Designing a minibinder against a Bacillaceae SMI1-KNR4 cell-wall protein

Target sequence: MVYKEILKKIHDTPTDYKFDKLIDSVIDEDSMLDGIPQDYINFLKEVGYGSVSDGYFMFYGGLIEADEIYDANDNPEIKNILLFGDNFSGDAIGFQTTNNWSIVEIWHEDLSIIPRDEKSFRELAERIFLREL

Starting binder: SKSLERAEKLKGILQNRKKEELLKMARKAKTSIGQLKFHIRIIELFLEKAGIDVSDPAKPGSLSYYENAKEILDELKEILEEKVR

A model of the two together, with the target as the first chain:
Amino acid sequence: MVYKEILKKIHDTPTDYKFDKLIDSVIDEDSMLDGIPQDYINFLKEVGYGSVSDGYFMFYGGLIEADEIYDANDNPEIKNILLFGDNFSGDAIGFQTTNNWSIVEIWHEDLSIIPRDEKSFRELAERIFLREL
Amino acid sequence: SKSLERAEKLKGILQNRKKEELLKMARKAKTSIGQLKFHIRIIELFLEKAGIDVSDPAKPGSLSYYENAKEILDELKEILEEKVR
């Protein structure tokens, strides 16, 4: 298990970490994406989808194309981003598939794409569960 | 099928966005136009891709889940119009 500490937090404090498991067929769709980080697929399998409490962060049940949410006419680079979550305030986080699936933010104000410092999805997820974004 | 998997994923996302909390957030003076547009787009995406049959608007009750999402969308759009003016 990759996410032992995260699962312990969910178990110990379910009022703060509200997560549900996915059915395997939902995960299988995303797992076919060439280059998708394995630690993200492991998160979907072990943890699922849900929220860190009081509107801090939402983890989606799979990747959503950023141009389904944001208008790519305002920033064409949005077409290269697959989102895994948002901050309940209009900013989203995802993978930039054209840059080795590196982690980026999209800010709602101007649709700017801001690189994150985390080197893996796992590192970012652990920081989110500690409320250290 | 892919359509069923996408519908299941989107239902989970909307279920975690409580109506009362969304509307309370939307009415705050500090909530920006961009934040409202984001939430509106999430709900629109749900309505488009959740696999709920929306072809018969005269069938209430059987679409209570869809009708709840549509109600939230209508209220968010009203709030957005107020902020734009």
């Amino acid at each position: 298990m990759v996410y032992k500490e995260i699962l312990k937090k969910i178990h110990d404090t379910p009022t703060d970490y509200k997560f549900d498991k996915l059915i395997d067929s939902v995960i299988d769709e995303d797992s076919m994406l060439d280059g998708i980080p394995q630690d993200y697929i492991n998160f979907l399998k072990e943890v699922g989808y849900g929220s860190v409490s009081d509107g801090y962060f939402m983890f989606y049940g799979g990747l959503i194309e950023a141009d389904e949410i944001y208008d790519a006419n305002d920033n064409p680079e949005i077409k290269n981003i697959l989102l895994f979550g948002d901050n309940f305030s209009g900013d989203a986080i995802g993978f930039q598939t054209t840059n080795n699936w590196s982690i980026v933010e999209i800010w709602h104000e101007d649709l700017s794409i801001i690189p994150r410092d985390e080197k893996s999805f796992r590192e970012l997820a652990e920081r989110i569960f500690l409320r250290e974004l | 099928s892919k359509s069923l998997e996408r519908a299941e994923k989107l239902k989970g996302i909307l279920q975690n966005r409580k109506k009362e909390e969304l509307l309370k957030m939307a009415r705050k003076a500090k909530t920006s136009i961009g934040q409202l547009k984001f939430h509106i787009r999430i709900i629109e995406l749900f309505l488009e891709k959740a696999g709920i049959d929306v072809s018969d608007p005269a069938k209430p009750g059987s679409l209570s889940y869809y009708e709840n999402a549509k109600e939230i969308l209508d209220e968010l759009k009203e709030i957005l119009e107020e902020k734009v003016r």

All structures and effects on binding described here were computed, not measured.

Step 1 was G12I + I42A. Binder G12, in helix 1, grazed target Y49, and I42, in helix 3, packed against target I69. Predicted binding was reduced, and no reliable pose emerged. Added bulk at 12 or lost packing at 42 could have been responsible.

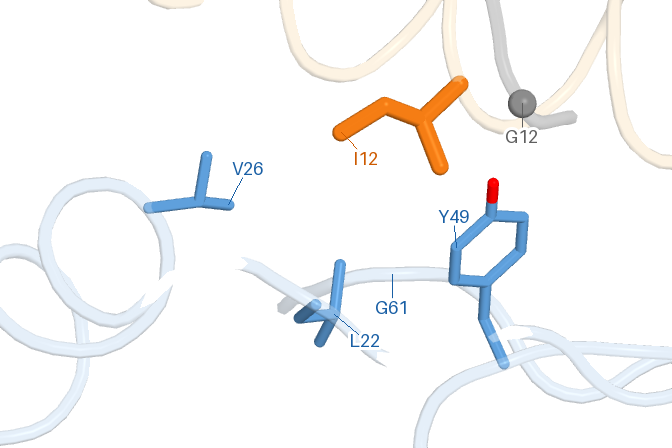
G12I near target L22, V26, Y49 and G61, with the old side chain gray, the new one orange and target residues blue. Throughout, dashed lines are the polar contacts of just the one model drawn; a bond that most other predictions lack is treated as absent in the text.

Step 2, N68D, changed a helix 4 residue with no steady hold on the target. Predicted binding improved, and this design became the template, the basis for further mutations. The aspartate made no lasting contact either, so the contacts did not explain the gain.

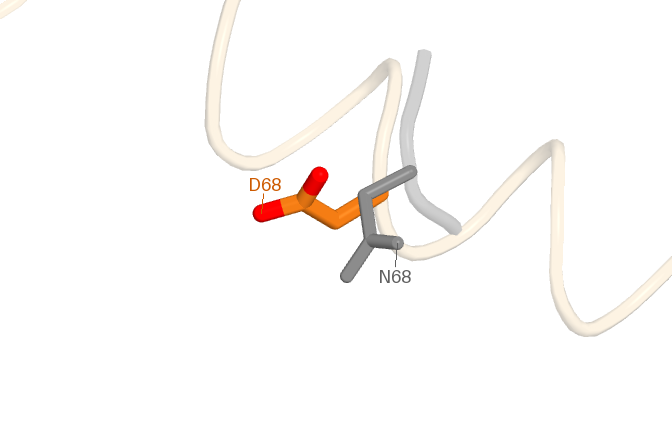
N68D, with no target residue close enough to draw.

Step 3 was F38I. The helix 3 phenylalanine lay against target I69, Y70, D86 and G90. The variant came out far behind in the prediction and could not be placed with confidence. Isoleucine is hydrophobic too, but probably could not substitute for a broad, flat ring.

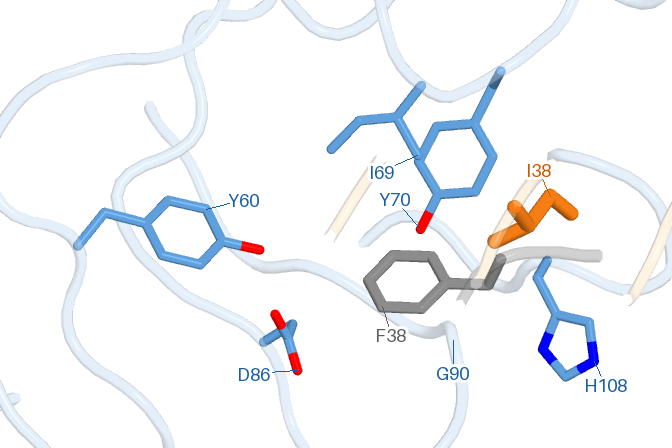
F38I among target Y60, I69, Y70, D86, G90 and H108.

Step 4, F38A, cut the same ring back to a methyl group. Predicted binding was much weaker, again without a dependable pose. Both results suggested that the ring anchored the binder.

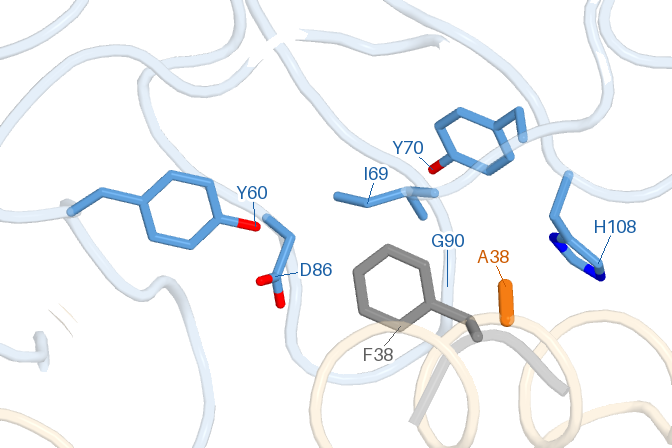
F38A among target Y60, I69, Y70, D86, G90 and H108.

Step 5 was K2R + Y65N. Binder K2, in helix 1, brushed target E29, while the loop residue Y65 had no consistent contact. The pair was predicted to improve binding greatly and entered the template. R2 still only brushed E29 and N65 gained no partner, leaving the benefit unexplained and attributable to neither mutation alone.

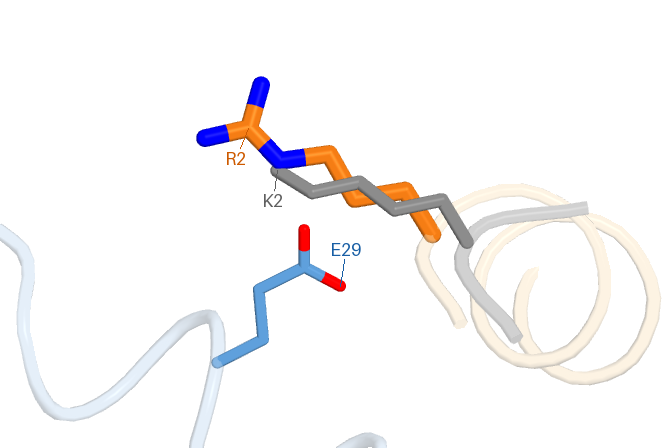
K2R beside target E29.

Step 6, L45I, altered a helix 3 leucine resting on target I64 and E68. It was expected to hurt considerably. The isoleucine met target E68 and I69, while binder E8 lost target V26 and binder L10 lost target I64. Branching nearer the backbone may have disturbed how helices 1 and 3 sat together on the target.

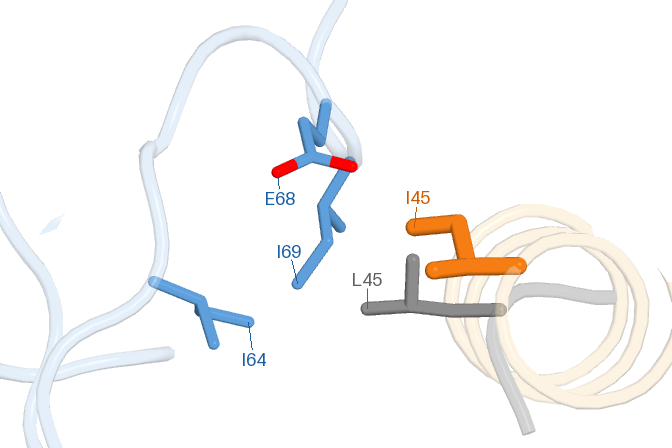
L45I with target I64, E68 and I69.

Step 7 was R6H, at a helix 1 arginine that formed a salt bridge with target E68. Predicted binding was essentially unchanged, and the template kept R6. Histidine only skimmed E68, so the salt bridge appeared dispensable.

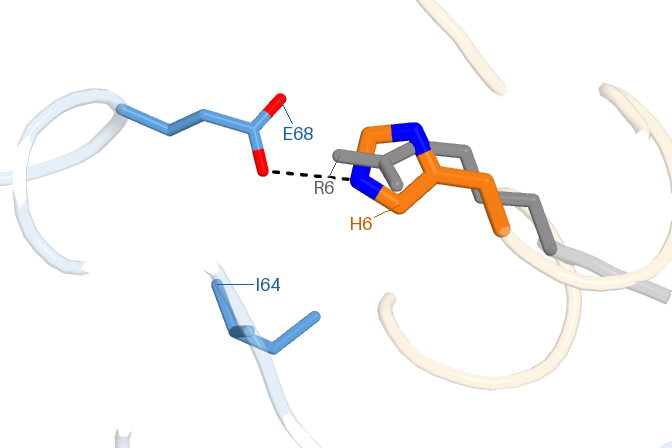
R6H near target I64 and E68.

Step 8, F38W, enlarged the ring lying against target I69, Y70, D86 and G90. This was predicted to impair binding. Tryptophan kept those partners and added a hydrogen bond to Y70, but helix 1 traded contacts: binder E8 and L10 lost their packing as E5 and K9 gained some. An aromatic ring seemed to preserve the pose, with phenylalanine the better size.

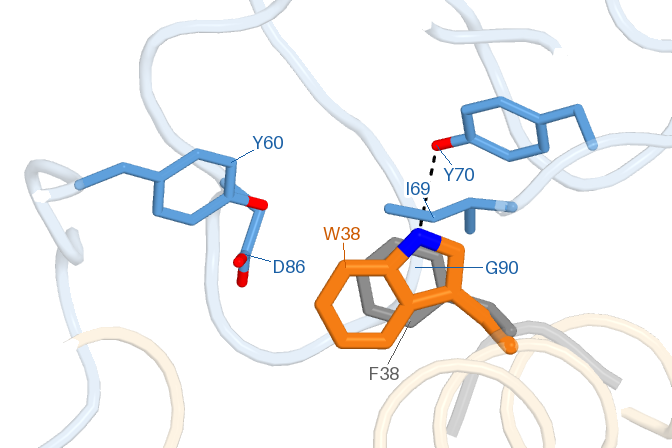
F38W among target Y60, I69, Y70, D86 and G90.

Step 9, R6M, replaced the arginine paired with target E68 by a nonpolar side chain. Predicted binding was sharply reduced. Methionine barely reached target I64, and although binder H39 gained target F88, binder I13 left target Y60 and binder R17 lost its salt bridge to target D86. Since histidine had been tolerated, these wider changes or the loss of polarity were likelier causes than the missing E68 bridge.

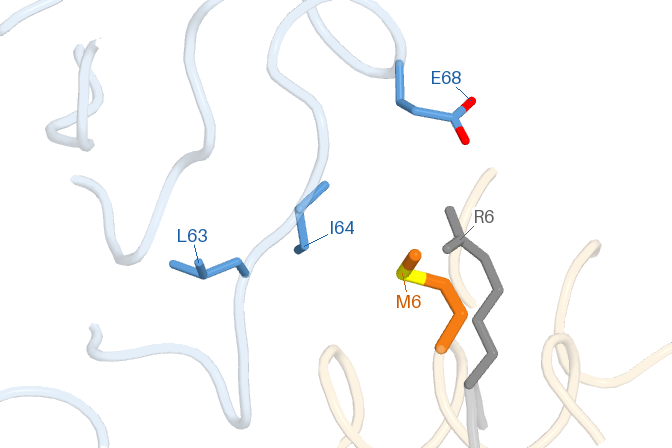
R6M near target L63, I64 and E68.

Step 10 was L10A, in helix 1, where the leucine packed against target I64. The variant came out behind in the prediction. Alanine had no stable contact, and new ones from binder L4 and E5 to target I23, S25 and V26 apparently did not compensate. A methyl group was probably too short to cover I64.

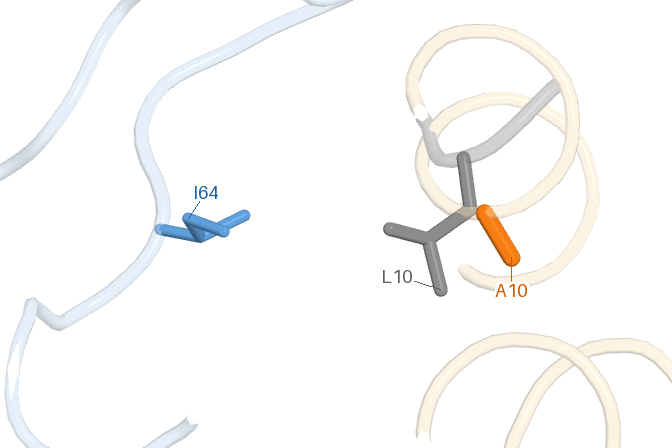
L10A beside target I64.

Step 11 was Q15N + K18R, both in the binder loop after helix 1. Q15 hydrogen-bonded to target S51, and binder K18 lightly touched target D54. Predicted binding was far weaker. N15 merely grazed target Y49, and R18 found no steady partner. The shorter amide may have been unable to reach S51, though either mutation could have mattered.

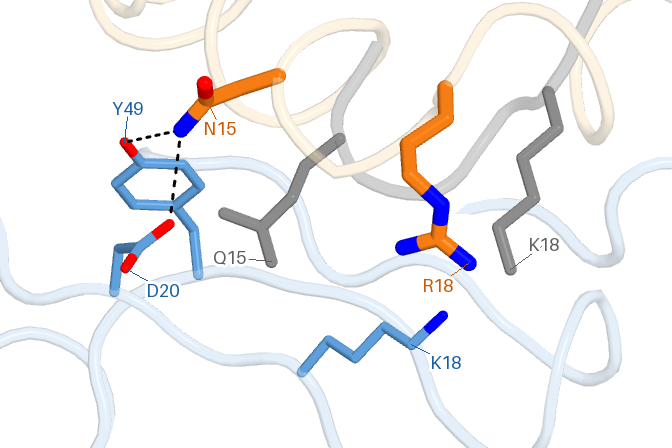
Q15N + K18R near target K18, D20 and Y49, with the old binder superimposed on the new pose.

Step 12 was E5P + G12P. Binder E5 packed on target S25, close to the like charge of target E29, and G12 brushed target Y49 and M58. The pair was expected to hurt. P5 packed on E29 and P12 on Y49, but binder L10 lost target I64. Proline lacks the backbone NH that a helix uses for hydrogen bonding, so distortion of helix 1 was plausible.

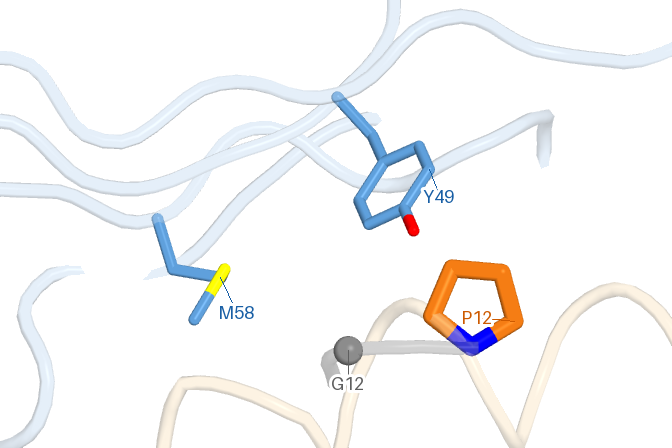
G12P beside target Y49 and M58.

Step 13, I42L, changed the helix 3 residue resting on target I69. Predicted binding stayed about level, and I42 was retained. Leucine packed on I69 as well, suggesting that this spot accepted either shape of a similarly sized hydrophobic group.

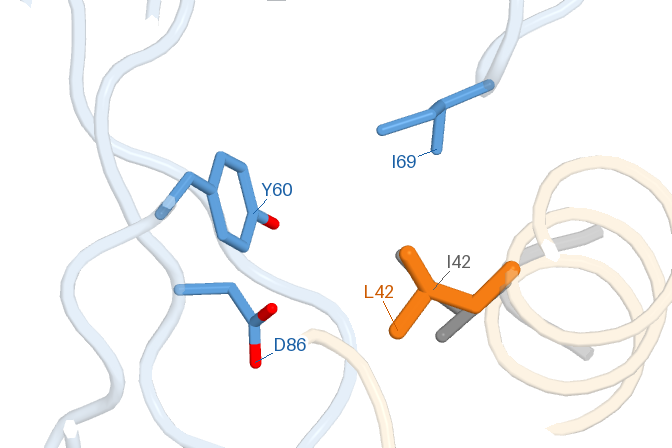
I42L near target Y60, I69 and D86.

Step 14 was K18Q, at the binder lysine that lightly touched target D54. It was predicted to impair binding severely. Glutamine had no lasting contact. Binder I13, Q15 and H39 gained contacts, but R17 lost its bridge to target D86, and binder S32 and Q35 lost target H108. The lysine may have helped position the loop near D54, although its slight contact hardly explained so large an effect.

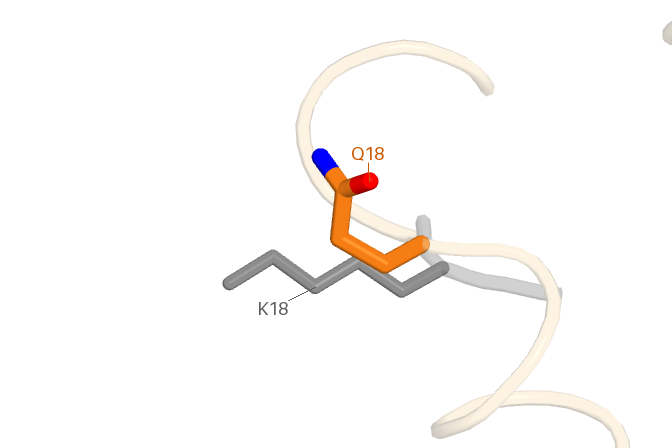
K18Q, with the old binder superimposed on the new pose and no target residue close enough to draw.

Step 15 was Q15P + N16S. Both original loop residues hydrogen-bonded to target S51, and N16 also packed on target F88. The variant came out well behind in the prediction, and its pose shifted. P15 scarcely touched target M58, S16 had no steady contact, and binder R17 lost target D86 and F88. Losing the amides probably unseated the loop.

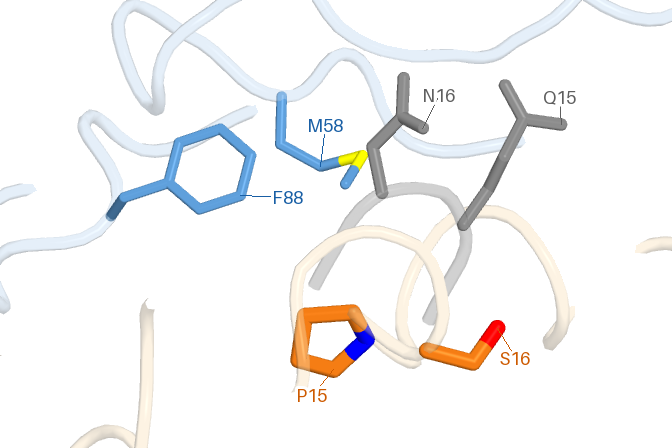
Q15P + N16S near target M58 and F88, with the old binder superimposed on the new pose.

Step 16 was K9N + Q35N. Binder K9, in helix 1, packed on target V26, G62 and L63, formed a salt bridge with D30, and hydrogen-bonded to the backbone at G61 and L63. Binder Q35, in helix 3, rested on target H108. Predicted binding was greatly reduced, with no trustworthy pose. Asparagine lacks lysine's reach and charge, making K9N a likely cause, but Q35N could have contributed.

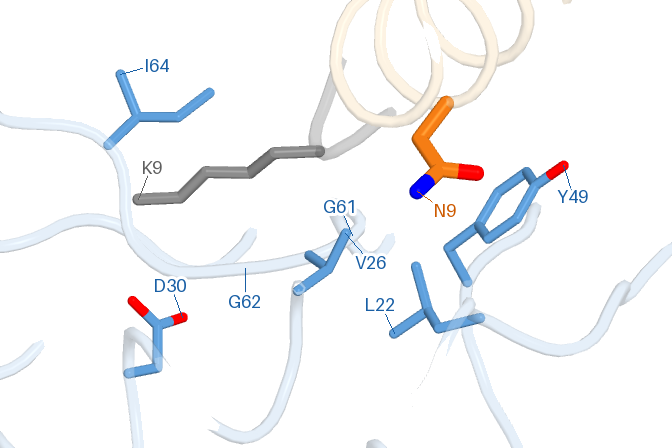
K9N near target L22, V26, D30, Y49, G61, G62 and I64, with the two designs superimposed.

Step 17, K9E + H39S, changed the lysine bridging to target D30 and a helix 3 histidine that skimmed target F88 and S89. It was expected to hurt badly. The pose moved, E9 ended up near target E29, and S39 made no steady contact. Repulsion from this acidic patch was a reasonable explanation, though K9E was not tested alone.

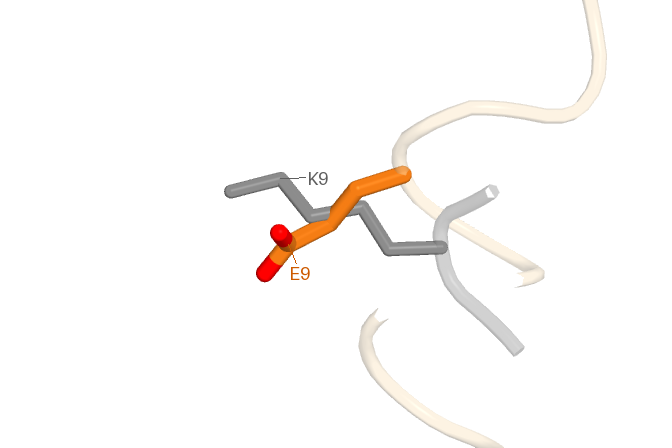
K9E, with the old binder superimposed on the new pose and no target residue close enough to draw.

Step 18 was N16L, at the loop asparagine that hydrogen-bonded to target S51 and packed on F88. Predicted binding was much weaker. Leucine packed on target G50, S51 and M58 instead, and binder L10 lost target I64. Together with the serine variant, this suggested that the site needed both the polarity and the reach of asparagine.

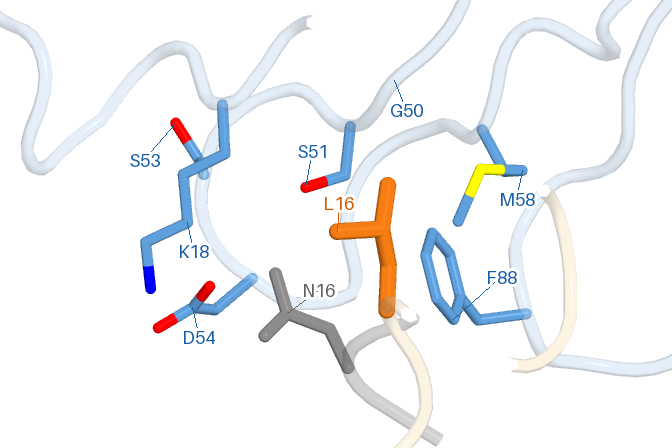
N16L among target K18, G50, S51, S53, D54, M58 and F88.

Step 19, E5I, replaced the helix 1 glutamate that lay on target S25 near E29. Predicted binding was stronger, and the mutation joined the template. Isoleucine packed on target V26 and E29, while binder Q15 gained packing on target M58 and a hydrogen bond to the backbone of target K18. The gain probably came from trading repulsion for hydrophobic contact, without the helix strain expected of proline.

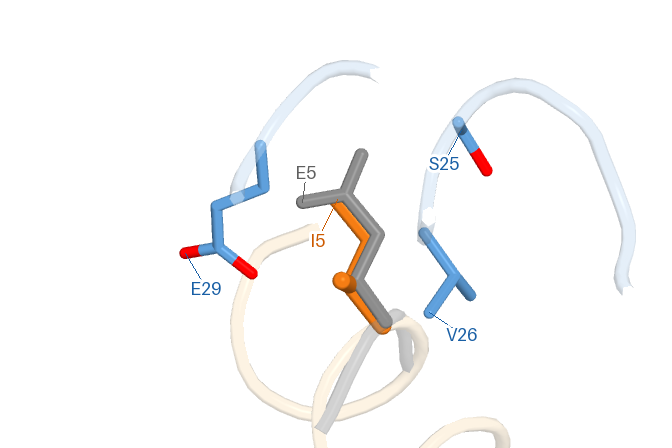
E5I beside target S25, V26 and E29.

The best design carried K2R + E5I + Y65N + N68D. It had a confidently modelled interface and came out far ahead of the starting binder in the prediction.

Final binder: SRSLIRAEKLKGILQNRKKEELLKMARKAKTSIGQLKFHIRIIELFLEKAGIDVSDPAKPGSLSNYEDAKEILDELKEILEEKVR

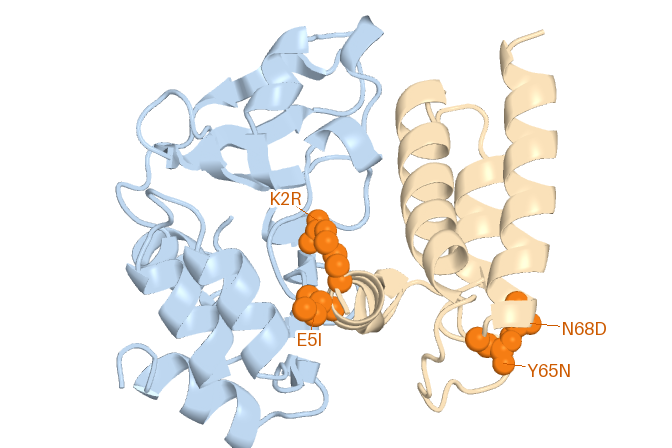
The final complex, with the target pale blue, the binder pale orange and side chains that differ from the start as orange spheres.

In binder helix 3, the predictions favored phenylalanine at 38 against target I69, Y70, D86 and G90, isoleucine or leucine at 42 on target I69, and leucine at 45. In helix 1, they favored isoleucine at 5 on target V26, arginine or histidine at 6 near target E68, and leucine at 10 on target I64. Lysine at 9, facing target D30, also appeared important, although it was only changed in pairs.

In the binder loop, the predictions favored keeping Q15, N16 for target S51 and F88, and K18 for target D54, while preserving the bridge from R17 to target D86. They argued against acidic residues facing target E29 and D30, prolines in helix 1, a smaller or larger side chain at 38, and hydrophobic replacements at 6 or 16. They also favored R2 with N65, and D68, for reasons the contacts did not reveal.